The starting design was a 70-residue helical minibinder, and the target was a putative pre-16S rRNA nuclease from Hippea, possibly just one domain of it. At the outset, the binder had no well-defined position on the target. All structures and binding effects described here were computed, and however reasonable they look, none was measured.

Target sequence: MRILGIDYGTKKIGIAISDETNTIALPHGVIDTDGEYLDKIKEIVKKNKITRIVVGMPITLKGEKGKRALETEDFINELACKIENIEIVEWDERLSTRFSERILNKANVKGRKNKKKVIDKIAATFILQGYLDSLI

Starting design: DEEEELLKFIYSNPEVKEMWMSFRESNSDSADIFWAFLLYNWQEPSLDQPRALRWLKAFIKFFKEEEEEQ

Predicted complex (target, then binder):
């Protein structure tokens, strides 16, 4: 039994997966948000025996749901229809945003686009790790 | 201080040291972000060091695999 973490985006979807003990979130990959992404996620779920999917919910720092939150909710509904008998959990991305900001402030790299790209690649990992830590 | 403790941890473990130094040489921007990530987690009073080690290894492996796919 393993847990999948998803950072949904309109262009890219970040994927993370738990280890077999469900204590460590590991980065898995990034897939394009094309016409086949639901099928690709279904394949990942089957191959890795995923029983729960954690999807980051992009809520503003003031706790409001904007356009991106609504798009993510649509994604979650499609995912639930595509993959049967899977538990889908929403996880508040505000913890990931604050965490990313703290990391950026401590990093010795100033204001670079590559720095943001790296953080974006591991956003799903931070979402999943936050969820896994909440279970302890 | 916390940075000195993290450096001592990394450099006292030959496997971690080799992985870290190789990663820094091949991907310096990613390494700086992971350094900040490690320092942030090192400050957490409840974080045990085996978990921090597992995170370090997993992130380094992930970014090395991403470079190979490029």
């Amino acid at each position: 039994m393993r847990i999948l973490g998803i950072d949904y985006g309109t262009k890219k979807i970040g994927i993370a997966i738990s280890d077999e003990t469900n204590t460590i979130a590991l980065p898995h990959g990034v897939i394009d948000t094309d016409g086949e992404y639901l099928d690709k996620i279904k394949e990942i779920v089957k191959k890795n025996k995923i029983t729960r999917i954690v999807v980051g919910m992009p809520i503003t720092l003031k706790g409001e749901k904007g356009k991106r939150a609504l798009e993510t909710e649509d994604f979650i509904n499609e995912l639930a229809c595509k993959i049967e008998n899977i538990e889908i959990v929403e996880w508040d991305e505000r913890l990931s945003t604050r965490f990313s900001e703290r990391i950026l402030n401590k990093a010795n790299v100033k204001g670079r686009k590559n720095k943001k790209k790296v953080i974006d690649k591991i956003a799903a990992t931070f979402i999943l790790q936050g969820y896994l830590d909440s279970l302890i | 201080d916390e940075e000195e403790e993290l450096l001592k941890f990394i450099y006292s473990n030959p496997e971690v040291k080799e992985m870290w130094m190789s990663f820094r040489e091949s991907n310096s921007d990613s390494a700086d972000i992971f350094w900040a990530f490690l320092l942030y987690n090192w400050q957490e009073p409840s974080l045990d060091q085996p978990r921090a080690l597992r995170w370090l290894k997993a992130f380094i492996k992930f970014f090395k695999e991403e470079e190979e796919e490029q």

Each variant carried one replacement and was compared with the baseline, the best design up to that point. The first, E to D at position 66, ranked about level with the start. It shortened an acidic side chain in the binder's fourth helix, and neither version settled into a reliable pose.

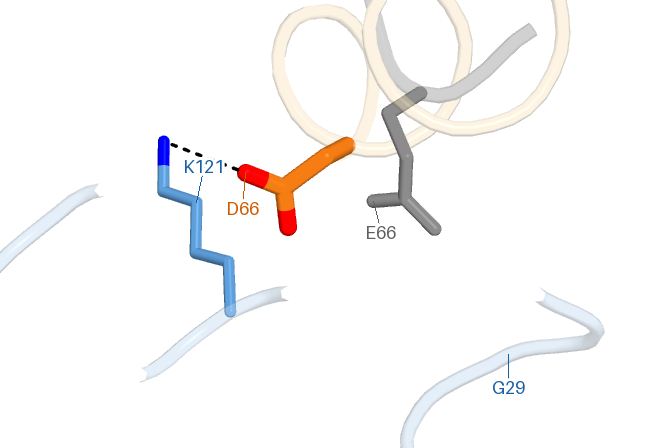
E to D at position 66 near target G29 and K121, with the old side chain in gray, the new one in orange and target residues in blue. Only one of the repeated predictions is pictured each time, with dashes for its possible hydrogen bonds; the discussion ignores those that don't recur across predictions.

F to Q at position 59, in the same helix, ranked lower. An aromatic ring gave way to a polar amide, but with placement uncertain before and after, no particular contact could be blamed.

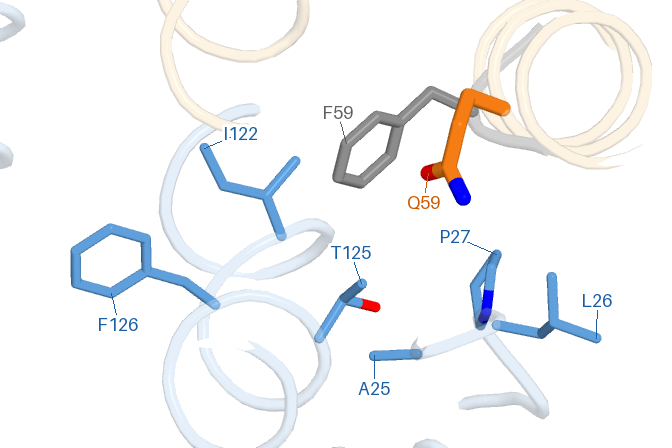
F to Q at position 59, with target residues including P27, I122 and F126.

Y to R at position 40 left the prediction essentially unchanged. Adding a positive charge here, in the third helix, did not resolve where the binder sat.

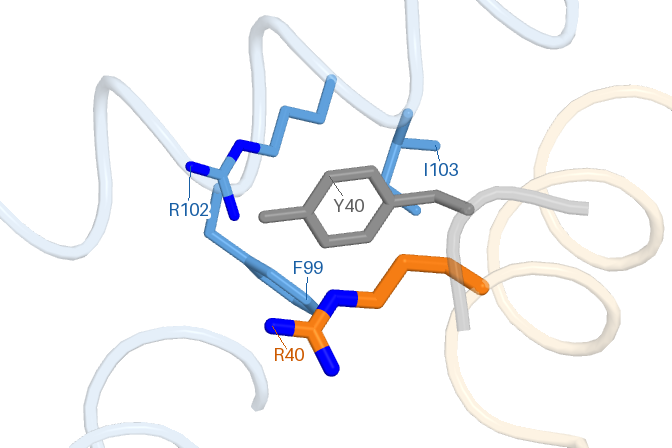
Y to R at position 40, with target F99, R102 and I103.

For F to S at position 62, the predicted effect was negative. Serine removed much nonpolar surface from the fourth helix, a possible cause, although there was no dependable pose to check it against.

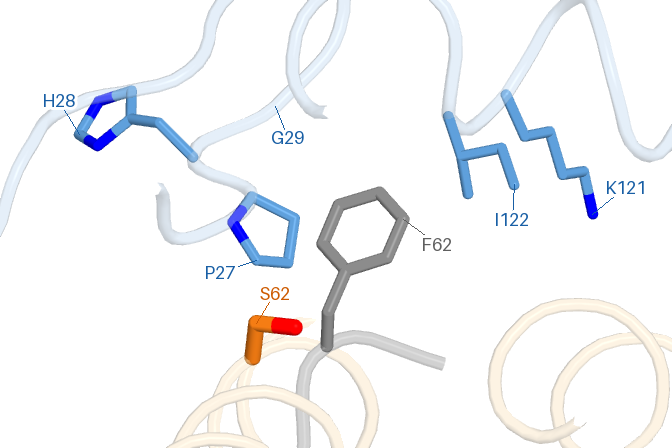
F to S at position 62, with target residues including P27, K121 and I122.

R to E at position 54 came out about even. Reversing this charge in the fourth helix left the docking unresolved.

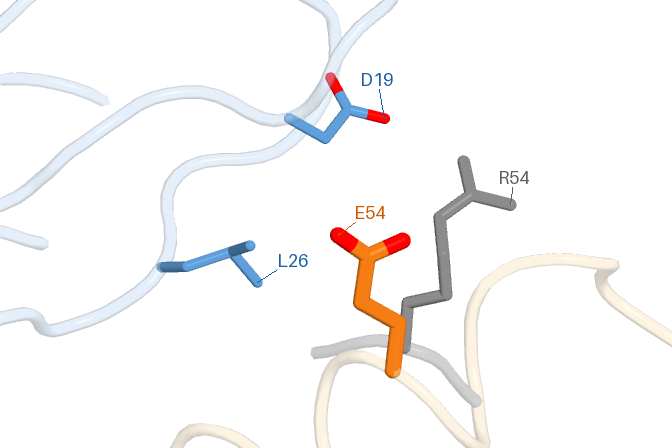
R to E at position 54, with target D19 and L26 and the old binder overlaid on the new pose.

I to P at position 33 came out behind in the prediction. Contacts could not be assigned, but proline lacks the backbone NH that helices use for hydrogen bonding, so it may have disturbed the third helix.

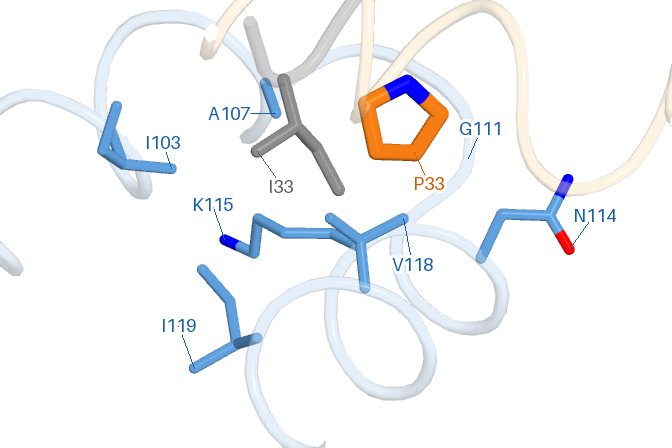
I to P at position 33, with target residues including K115, V118 and I119.

I to W at position 33 made no appreciable difference. The pose stayed uncertain, though tryptophan's being tolerated fitted the idea that proline's problem lay in the backbone.

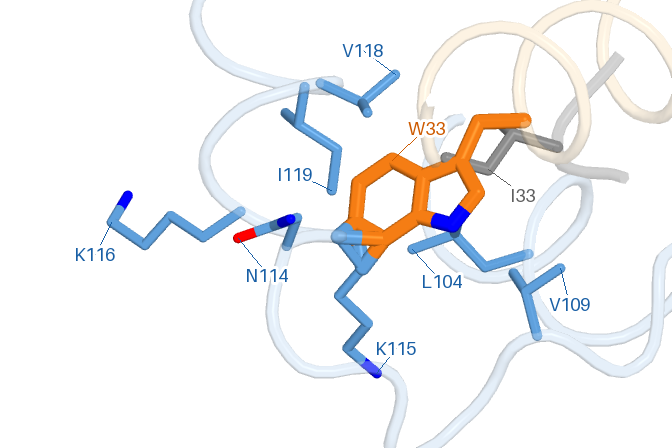
I to W at position 33, with target residues including K115, V118 and I119.

With E to L at position 66, the ranking hardly moved. The glutamate had never been reliably placed, and the leucine made no lasting contact with the target.

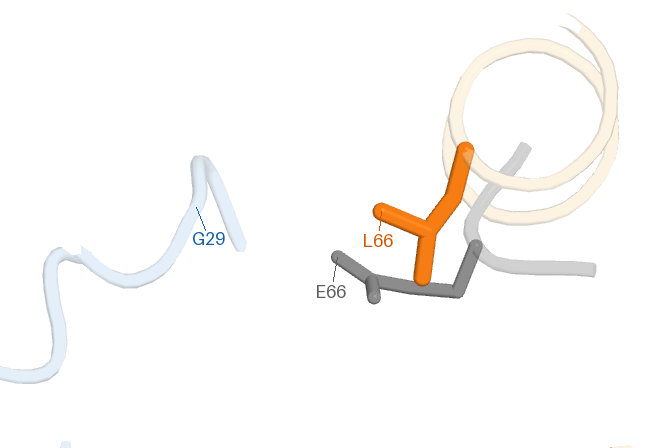
E to L at position 66, with target G29.

F to D at position 37 ranked lower. It put a charge in place of a nonpolar ring in the third helix, but neither design docked clearly enough to show why that mattered. None of these replacements was kept.

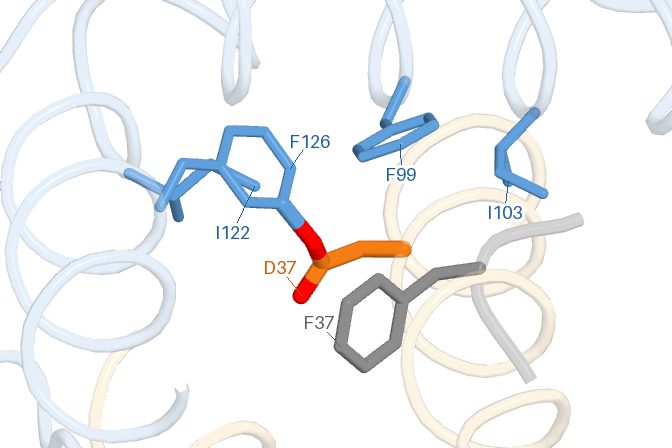
F to D at position 37, with target F99, I103, I122 and F126.

For Y to D at position 40, the predicted effect was large and positive. The binder now took a defined pose, with D40 forming salt bridges to target R102 and K106 and resting against I103 and K106. A carboxylate suits two basic side chains a helical turn apart, which could explain why aspartate helped where arginine had not. This variant became the baseline.

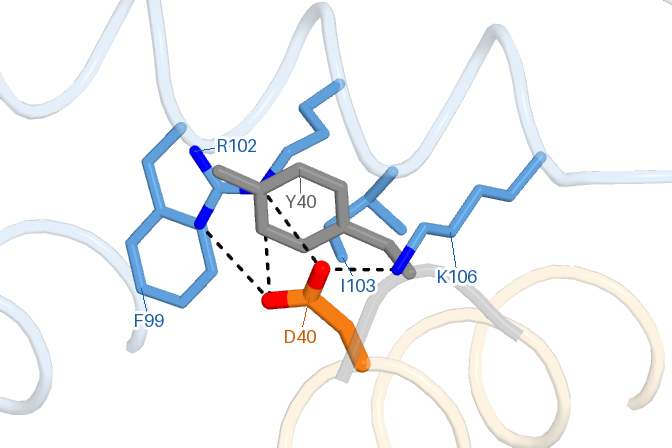
Y to D at position 40, with target F99, R102, I103 and K106.

F to Y at position 59 came out far behind in the prediction. In the baseline, binder F59 lay against target P27 and I122; with tyrosine, the defined pose vanished. The only addition was a hydroxyl, which suggested that this nonpolar spot had no room or no partner for it.

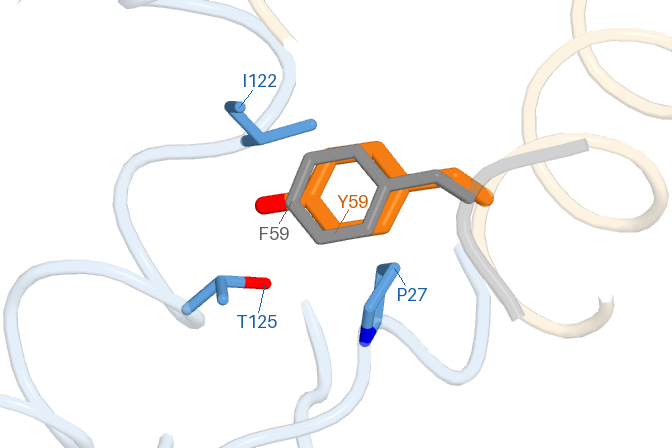
F to Y at position 59, with target P27, I122 and T125.

E to K at position 44 ranked higher. The glutamate, in the loop between the binder's third and fourth helices, had made no persistent contact, whereas the lysine formed a salt bridge with target D133. Offering the opposite charge to that acidic residue probably accounted for the gain. K44 joined D40 in the baseline.

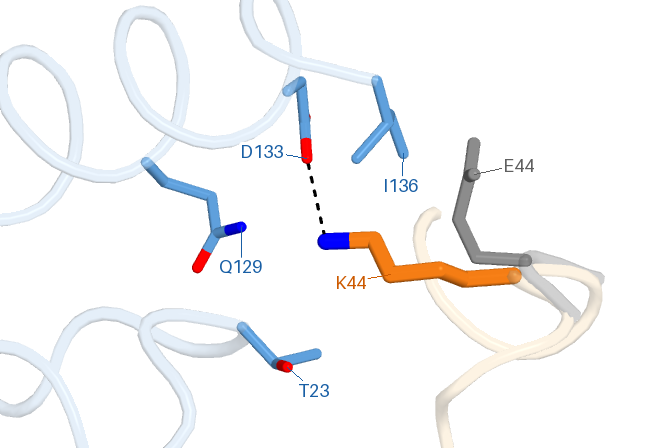
E to K at position 44, with target T23, Q129, D133 and I136.

The predicted effect of F to Y at position 37 was negative. Both rings touched target F99, I103 and F126, although binder R51 lost its packing against target T23. The local contacts did not explain the drop, but together with the aspartate result it suggested that this oily patch disfavored polar groups.

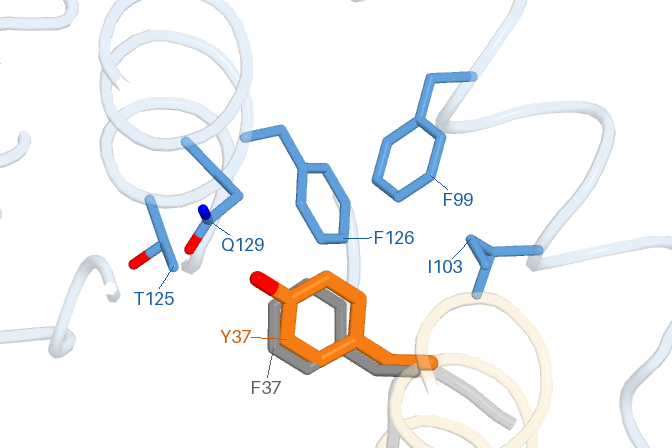
F to Y at position 37, with target residues including F99, I103 and F126.

F to Q at position 59, now tried on the new baseline, ranked far lower. The phenylalanine had nestled against target P27 and I122, while the glutamine left the binder without a reliable pose. A flexible, polar side chain was presumably a poor substitute between two nonpolar partners.

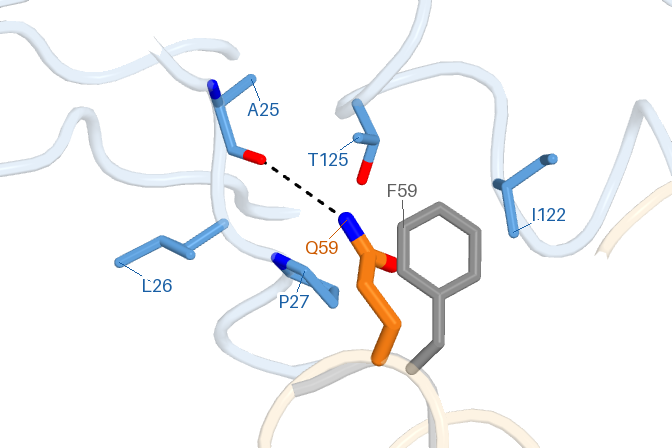
F to Q at position 59, with target residues including P27, I122 and T125.

W to M at position 55, in the fourth helix, came out behind. Tryptophan had touched target I24, L26 and Q129 and hydrogen-bonded to the backbone of A25; methionine kept only I24 and L26. Elsewhere, binder F37 gained contact with target T125 and Q129, and binder S46 with T23, while binder D40 and R51 lost packing on target R102 and T23, respectively. Those gains apparently could not offset the losses, notably the broad indole ring and its NH donor.

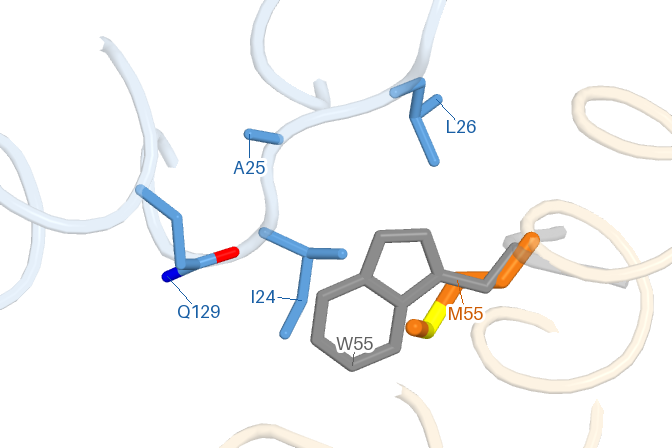
W to M at position 55, with target I24, A25, L26 and Q129.

S to Y at position 46 came out ahead in the prediction. The loop serine had only grazed target T23. Tyrosine lay against T23, I24 and I136 and hydrogen-bonded to Q129 and D133, although binder W55 lost contact with target L26. Here both ring and hydroxyl found partners, a likely reason for the improvement. Y46 was carried forward with D40 and K44.

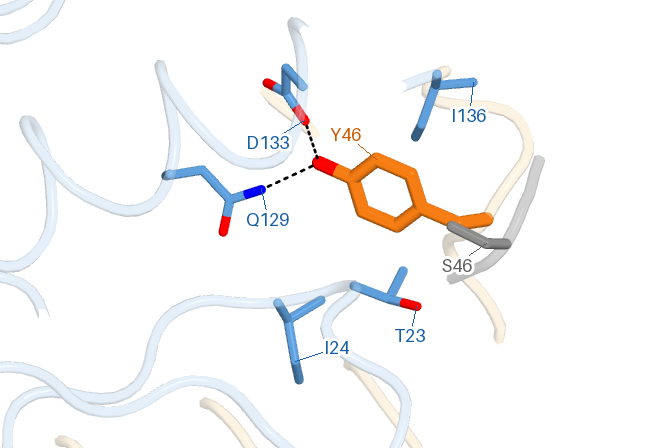
S to Y at position 46, with target T23, I24, Q129, D133 and I136.

Repeated on this baseline, F to Y at position 59 had a strongly negative predicted effect. This time the pose survived, and tyrosine touched target P27 and I122 as phenylalanine had. Binder W55 regained target L26, but binder Y46 lost its hydrogen bond to target Q129, and binder R51 lost its hydrogen bond to T21 and its packing on T23. Accommodating the hydroxyl may have shifted the binder enough to loosen these other contacts.

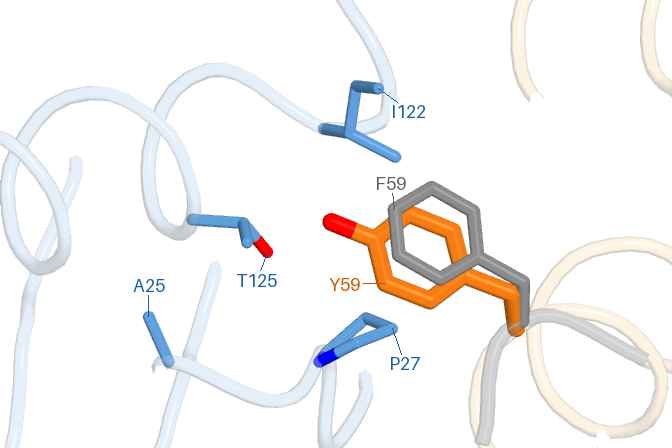
F to Y at position 59, with target A25, P27, I122 and T125.

A to S at position 58 ranked about the same and was not adopted. Alanine, in the fourth helix, touched target L26 and P27, while serine touched only L26. The similarly small side chain seemed tolerable without adding anything.

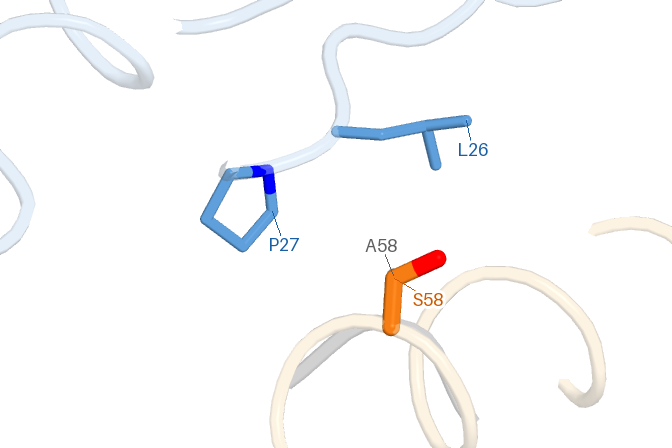
A to S at position 58, with target L26 and P27.

R to Q at position 51 ranked lower. This fourth-helix arginine had formed a salt bridge with target D19, hydrogen-bonded to T21 and lain against T23 and I24. Glutamine kept I24 and hydrogen-bonded to T23, and binder W55 regained target L26. Being shorter and neutral, glutamine could not supply the salt bridge, which probably contributed to the decline.

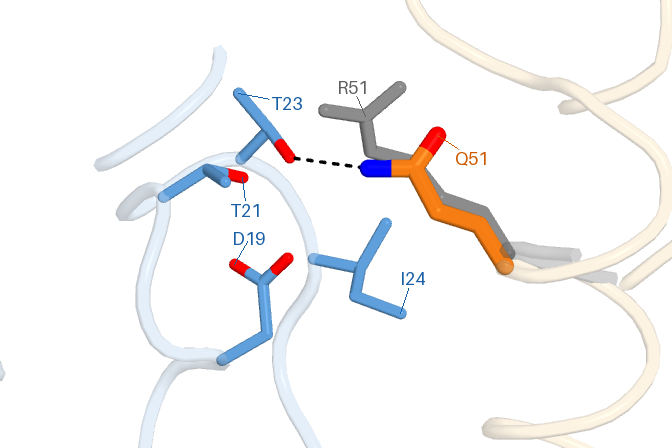
R to Q at position 51, with target D19, T21, T23 and I24.

The best design overall therefore combined Y to D at position 40, E to K at position 44 and S to Y at position 46. It ranked far higher than the start and had a confidently predicted interface.

Final design: DEEEELLKFIYSNPEVKEMWMSFRESNSDSADIFWAFLLDNWQKPYLDQPRALRWLKAFIKFFKEEEEEQ

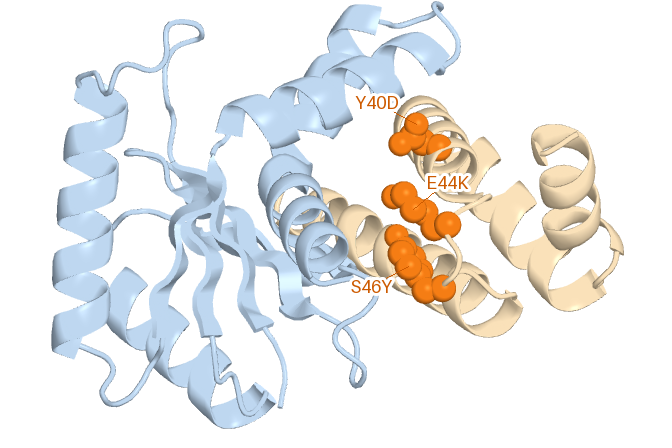
The whole final complex, with the target in pale blue, the binder in pale orange and side chains that differ from the start as orange spheres.

On this target, the predictions favored a nonpolar center bordered by complementary charges. The center called for phenylalanine at binder position 59, against target P27 and I122, and at 37, against F99, I103 and F126. Binder W55 added a broad ring and a hydrogen bond to the backbone of target A25. Binder I33, F62 and F63 extended the modelled packing over the target helix bearing V118 and I122, while alanine or serine served at 58.

Around that center, the predictions preferred an acid at binder position 40 for target R102 and K106, a base at 44 for D133, arginine at 51 for D19, and tyrosine at 46 to combine packing with hydrogen bonds to Q129 and D133. Binder D29 and D32 also paired with target K115, though neither was varied. The replacements to avoid, by these predictions, were polar groups at 37 and 59, even a single added hydroxyl, and the loss of W55 or R51, with more tentative warnings against proline at 33 and serine at 62.